User: The target is a LysR family transcriptional regulator from an unclassified Pseudomonas, possibly just one domain of it.

Target sequence: MSQGPAATTLPPRSFGALKISSRQITLLNALGEFGNLRRAATAMHTTQPAASLLLQQLEERLGVRLFERLPRGMQPTLYGEVMIRYAQGALHEFEQAQAQIAELERGAMGRAPSAA

Starting binder: NLFEDYYKEMQESYKKHYAKYNKIMKSGDKSEETKKKLEKLRDEMDDEHTKILKKYFKLIAEGGLDEDDFEDFIDKAEKGAAILDKMIEEALD

Computed backbone of the complex, before any changes:
Amino acid sequence: MSQGPAATTLPPRSFGALKISSRQITLLNALGEFGNLRRAATAMHTTQPAASLLLQQLEERLGVRLFERLPRGMQPTLYGEVMIRYAQGALHEFEQAQAQIAELERGAMGRAPSAA
Amino acid sequence: NLFEDYYKEMQESYKKHYAKYNKIMKSGDKSEETKKKLEKLRDEMDDEHTKILKKYFKLIAEGGLDEDDFEDFIDKAEKGAAILDKMIEEALD
Repeated sequence: MSQGPAATTLPPRSFGALKISSRQITLLNALGEFGNLRRAATAMHTTQPAASLLLQQLEERLGVRLFERLPRGMQPTLYGEVMIRYAQGALHEFEQAQAQIAELERGAMGRAPSAA
Repeated sequence: NLFEDYYKEMQESYKKHYAKYNKIMKSGDKSEETKKKLEKLRDEMDDEHTKILKKYFKLIAEGGLDEDDFEDFIDKAEKGAAILDKMIEEALD
């Protein structure tokens, strides 16, 4: 079993200073869904060159490659698989929070007052 | 300023490629020849837009300007190009 001391002795990564934009989260999610940069760009309402640059910027900030460019498209690396899962989870949890807020609003509006 | 120069260069590129798209689509057929012309146009657009983006990211960085501000500006400048790219992809389907 890996020990906690080994994890705590690793050099700090720049992840603590890393900002991941909503556009980058959307890009990661679209790449995970389509495996194709042009289709991901279309889903984001942008062009493939702009999407490619956005991915390149994220990879540079993380210091790792997230995808391998293949003749048939893009395949995630192990790092890419982690980041796709993160992006999918982040979007899912945000959607769940919005749904819960909507339920609370409907509950507050539908609450029967006590007749005095 | 550099953002406006980028915007202008992208609009000129969009106008040029949109005109080419219209000429190709005037035939109205879905022949293999028409699809080859559209694929070539798409590749030319991608190549030109990549060069423009790389050029202006370099200029922004060298000028000490904020690259994140430039990224937010890209959507505004690429609106026409993104629509045209989608039109080409739909025509290739």

Expert: Every structure and every effect on binding here is a computer prediction, not a measurement.

User: What happens with R42L in the binder's helix 2 and D68W in helix 3?

Expert: Computed binding goes down, and the mutant cannot be placed reliably on the target. Binder R42 lies against target R38 despite their like charges, while binder D68 forms a salt bridge with target R61. Tryptophan cannot make that bridge, though either replacement could be responsible.

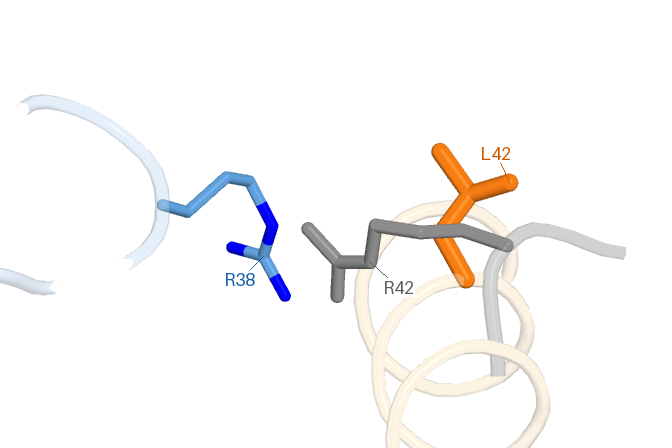
R42L beside target R38, with the old side chain gray, the new one orange and target residues blue. Here and below, any dashes link polar atoms that lie close in one sampled model; only those that persist from model to model count as bonds in the text.

User: How about A82Q and E89I, both in helix 3?

Expert: They lower computed binding. Alanine rests on target T46, whereas glutamine only grazes target H45, and isoleucine gives up the glutamate's contact with target R38. The binder shifts: its K54 gains hydrogen bonds to target S52 and Q56, but its E78 and D85 lose their bonds to target T47 and R38, respectively.

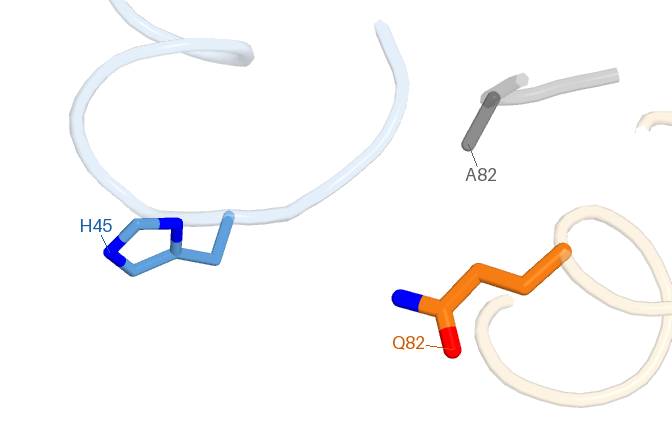
A82Q near target H45, with the old binder laid onto the new pose.

User: And F57R in helix 2 with E71N in helix 3?

Expert: Computed binding goes up, making this the working design. Arginine keeps the phenylalanine's contact with target L53 and adds a salt bridge to target E60. Binder E71 only skims the surface, but N71 hydrogen-bonds to target Q57 and, through a backbone contact, to target R23. Binder E67 now bonds to that Q57 too. Both replacements plausibly help.

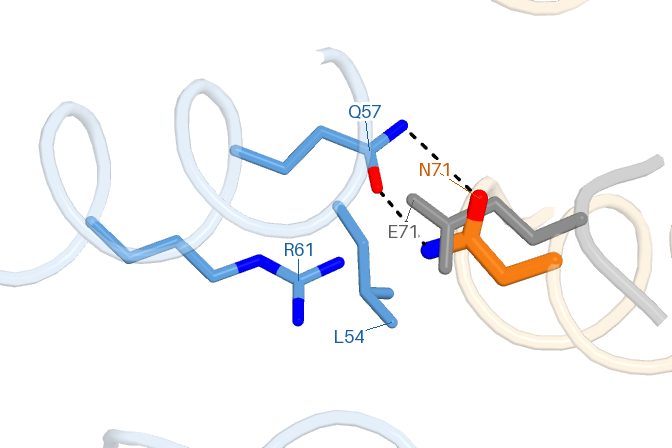
E71N with target L54, Q57 and R61.

User: What do R57L and, in helix 3, A81I do to that design?

Expert: Computed binding drops. Leucine still meets target L53 but cannot pair with target E60, the likely cost. Isoleucine, like alanine, hardly reaches target T47. New hydrogen bonds from binder H49 to target T47 and binder E78 to target T46 do not compensate.

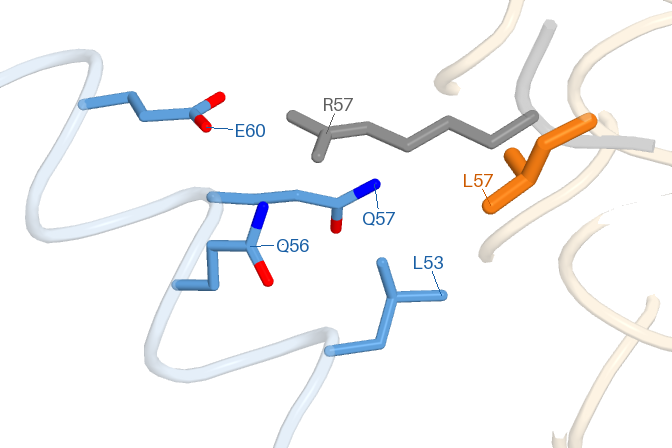
R57L among target L53, Q56, Q57 and E60.

User: Suppose helix 2 takes T50Y and L53I.

Expert: Down goes computed binding. Tyrosine lies against target P49 and S52, where threonine only brushes the proline. Isoleucine retains target P49 and L53 but loses A50, and binder E67 no longer presses against target Q57. The branched side chain may fit less well, but the two effects cannot be separated.

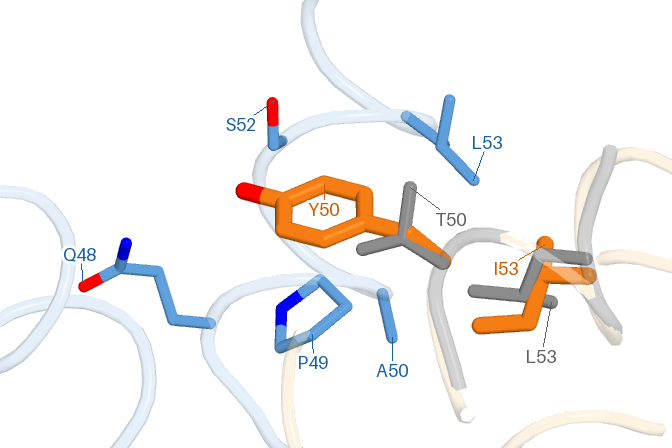
T50Y and L53I with target P49, A50, S52 and L53.

User: What about E67V and D75N in helix 3?

Expert: This mutant's computed binding is lower. Valine cannot make the glutamate's hydrogen bond to target Q57. Asparagine stays against target R23 but lacks the aspartate's charge for a salt bridge, and binder N71 also loses its bond to that arginine. These polar losses probably explain the decline.

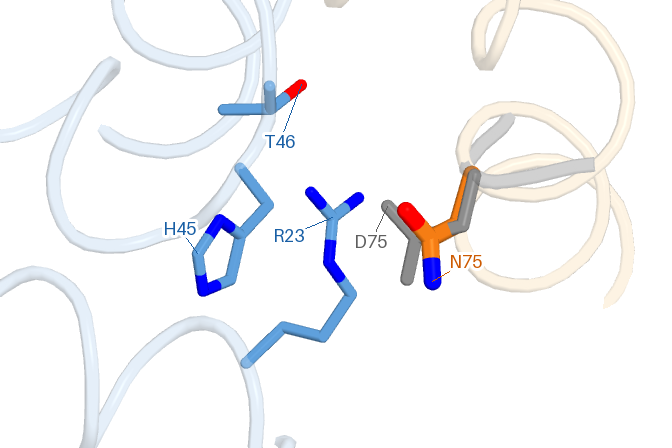
D75N near target R23, H45 and T46.

User: And D75N with D85E, further along the same helix?

Expert: Computed binding falls sharply, with no dependable pose. In the working design, binder D75 and D85 form salt bridges with target R23 and R38, respectively. One replacement removes a charge and the other lengthens an acid, so both bridges may be disturbed.

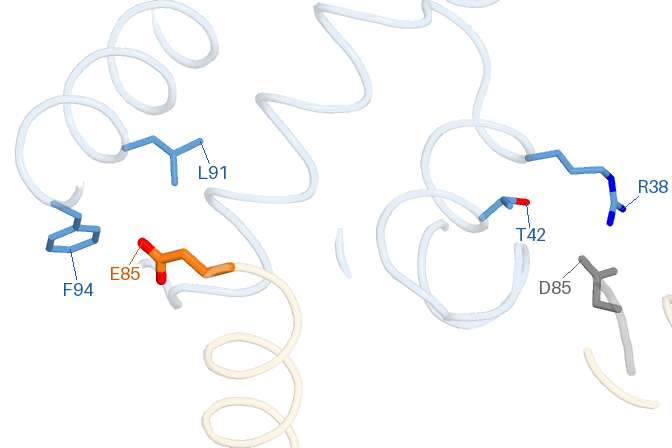
D85E near target R38 and T42, with the mutant laid onto the working design's pose.

User: How does D75E fare alongside A82V?

Expert: Computed binding rises, and both replacements enter the working design. Glutamate preserves the salt bridge to target R23. Valine touches target H45 as well as T46, plausibly filling space that alanine leaves beside this loop, and binder E78 gains a hydrogen bond to target T46. The gain comes despite lost contacts between the two chains' L53 residues and between binder N71 and target R23.

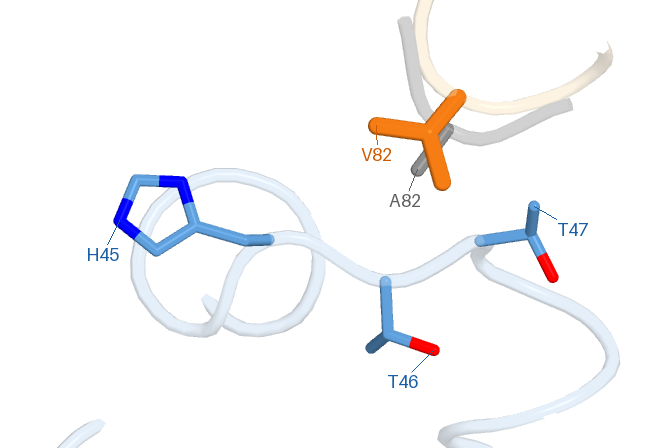
A82V beside target H45, T46 and T47.

User: What comes of R57I with E67D?

Expert: There is a large fall in computed binding, and the binder sits differently. Isoleucine loses the salt bridge to target E60 and only grazes target L53 and Q57. Aspartate gives up the hydrogen bond to target Q57 and just brushes target S21. Together with R57L, this suggests that the arginine matters.

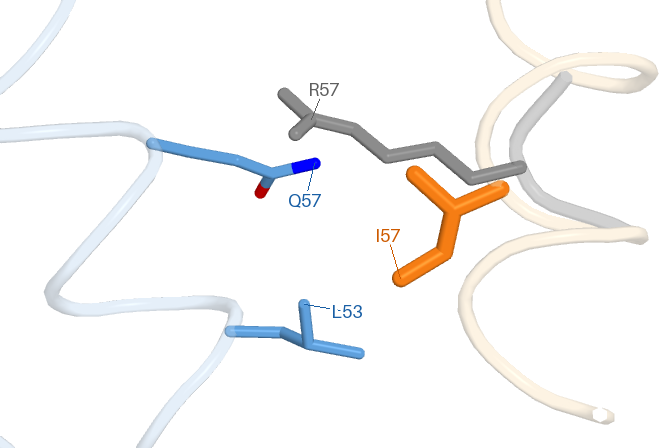
R57I near target L53 and Q57, with the old binder laid onto the new pose.

User: Does E75Y with A81I change anything?

Expert: Computed binding stays about level, so the working design stands. Tyrosine trades the salt bridge to target R23 for contact with both R23 and T46. Isoleucine now settles against target T47, and binder H49 hydrogen-bonds to that threonine. The added contacts may offset the missing charge.

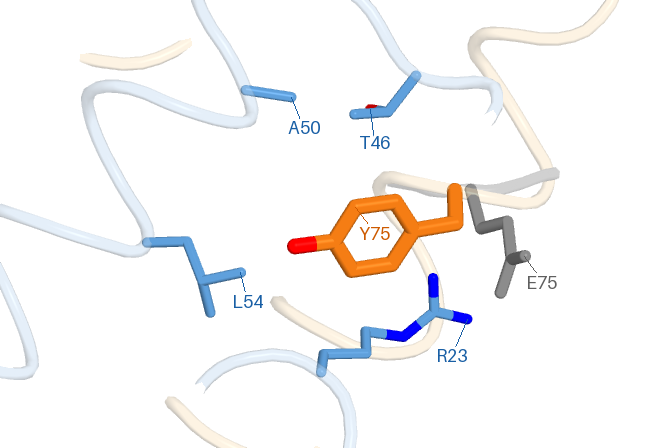
E75Y with target R23, T46, A50 and L54.

User: And L53I with N71D?

Expert: Computed binding goes down steeply, which the contacts do not readily explain. Isoleucine touches target A50 and L53 as well as the leucine's partner, P49. Aspartate keeps the hydrogen bond to target Q57 and restores the backbone-mediated one to target R23. Binder R57 does lose contact with target L53, and the extra charge at binder position 71 may be costly.

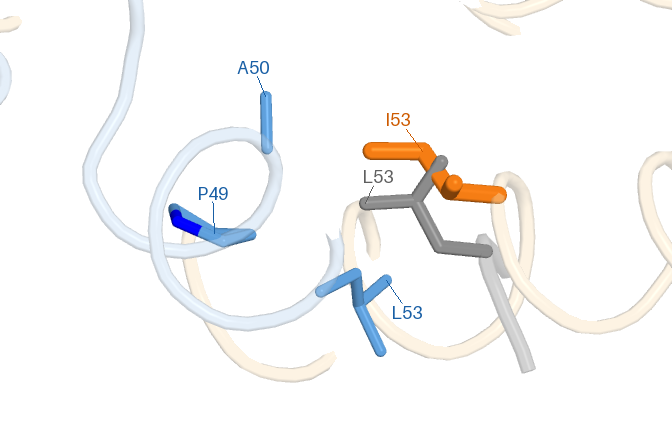
L53I against target P49, A50 and L53.

User: What if the replacements are E67K and E89T?

Expert: They bring computed binding down. Neither new side chain keeps a lasting contact with the target. Since binder E89 scarcely reaches target R38 in the working design, losing binder E67's hydrogen bond to target Q57 is the likelier cause.

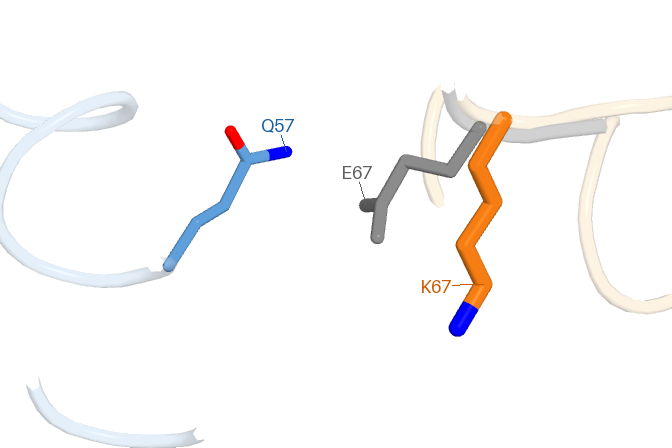
E67K near target Q57.

User: How about D46R in helix 2 and E78L in helix 3?

Expert: Computed binding plunges, and no trustworthy pose emerges. Binder D46 forms a salt bridge with target R38 and touches target P49; arginine would bring like charges together. Leucine cannot make binder E78's hydrogen bonds to target T46 and T47. Either loss could be serious.

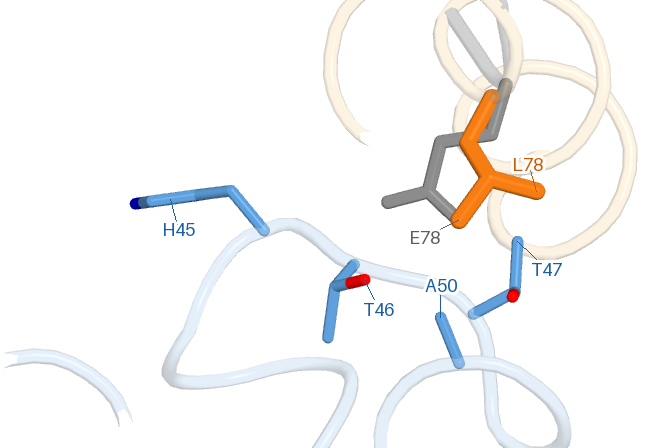
E78L near target H45, T46 and T47, with the mutant laid onto the working design's pose.

User: And R42L with E78Q?

Expert: Again computed binding drops a long way, leaving the pose uncertain. Glutamine can hydrogen-bond, but may hold target T46 and T47 less well than a charged glutamate. However, R42L alters the contact with target R38 and also appears in the earlier unsettled mutant with D68W, so it may share the blame.

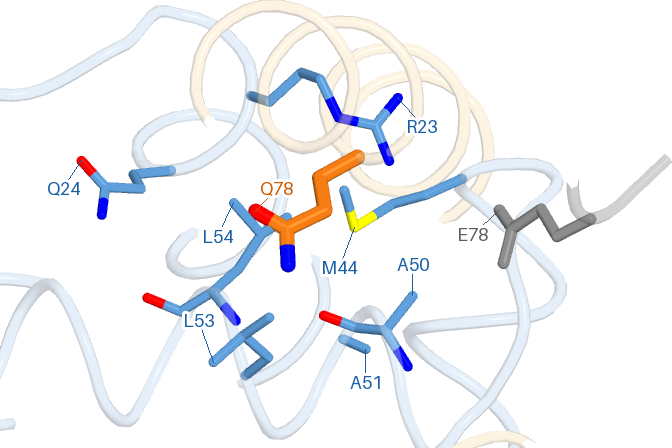
E78Q with target R23, A50 and L54 among the residues drawn, the mutant laid onto the working design's pose.

User: What do N71H and E78K give?

Expert: They give much lower computed binding and no reliable placement. Histidine is bulkier than the asparagine bonded to target Q57, and lysine reverses the charge facing target T46 and T47. Leucine, glutamine and lysine at binder position 78 all accompany large losses, which points to E78 as an anchor, although each comes with a second replacement.

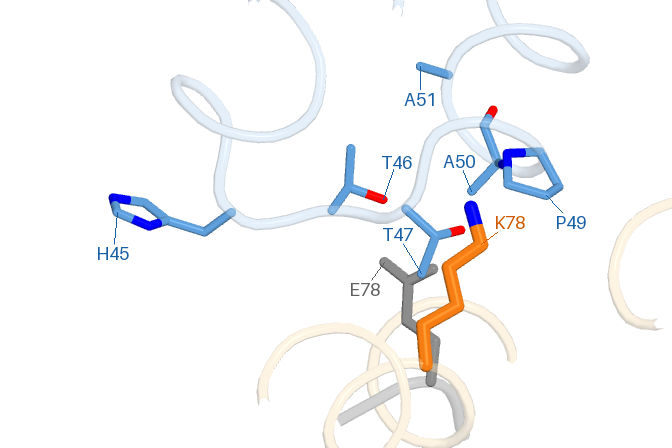
E78K near target T46, T47 and A50, with the mutant laid onto the working design's pose.

User: What about E67D with A81F?

Expert: Computed binding goes up, and this becomes the working design. Aspartate keeps the hydrogen bond to target Q57 despite lying near the like charge of target E60, so the earlier fall with R57I is probably not due to E67D alone. Phenylalanine, like alanine, hardly meets target T47. Yet binder H49 hydrogen-bonds to that threonine, as in both A81I mutants, suggesting that bulk at position 81 acts indirectly. The two chains' L53 residues also regain contact.

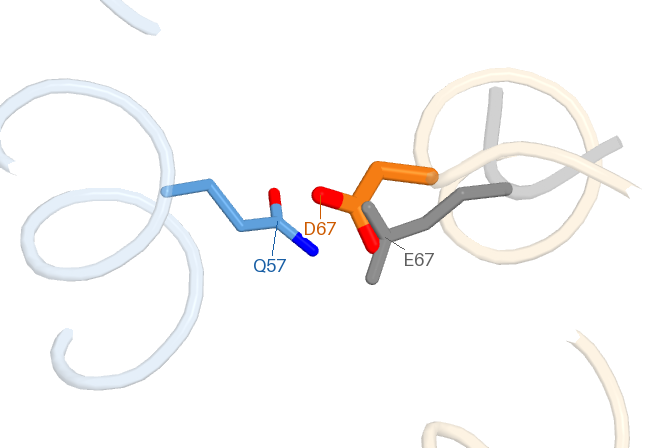
E67D beside target Q57.

User: Which design is best overall, and what does this target want?

Expert: The best carries F57R, E67D, E71N, D75E, A81F and A82V. Its computed binding is far above the start's, and its interface is confidently predicted.

Its sequence: NLFEDYYKEMQESYKKHYAKYNKIMKSGDKSEETKKKLEKLRDEMDDEHTKILKKYRKLIAEGGLDDDDFNDFIEKAEKGFVILDKMIEEALD

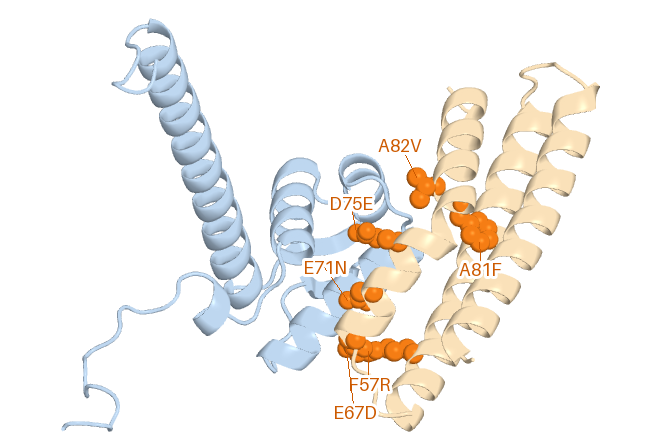
The whole final complex, with the target pale blue, the binder pale orange and side chains that differ from the start as orange spheres.

The predictions favor acids facing the target's arginines: binder D46 and D85 at R38, D68 at R61 and E75 at R23, although tyrosine at 75 is tolerated alongside A81I. At the target's H45–T47 loop, they favor binder E78 and H49 for hydrogen bonds, a compact hydrophobic V82 and possibly bulk at 81. Binder L53 and F70 supply nonpolar contact with target L53, and the leucine also meets target P49. Binder R57 suits its place by touching target L53 while pairing with target E60. Target Q57 is best served by binder N71 and an acid at 67.

The predictions disfavor replacing binder E78, putting aliphatic side chains at 57, removing the acid at 67, and using R42L, L53I or D75N. Because replacements come in pairs throughout, each single-position preference remains an inference.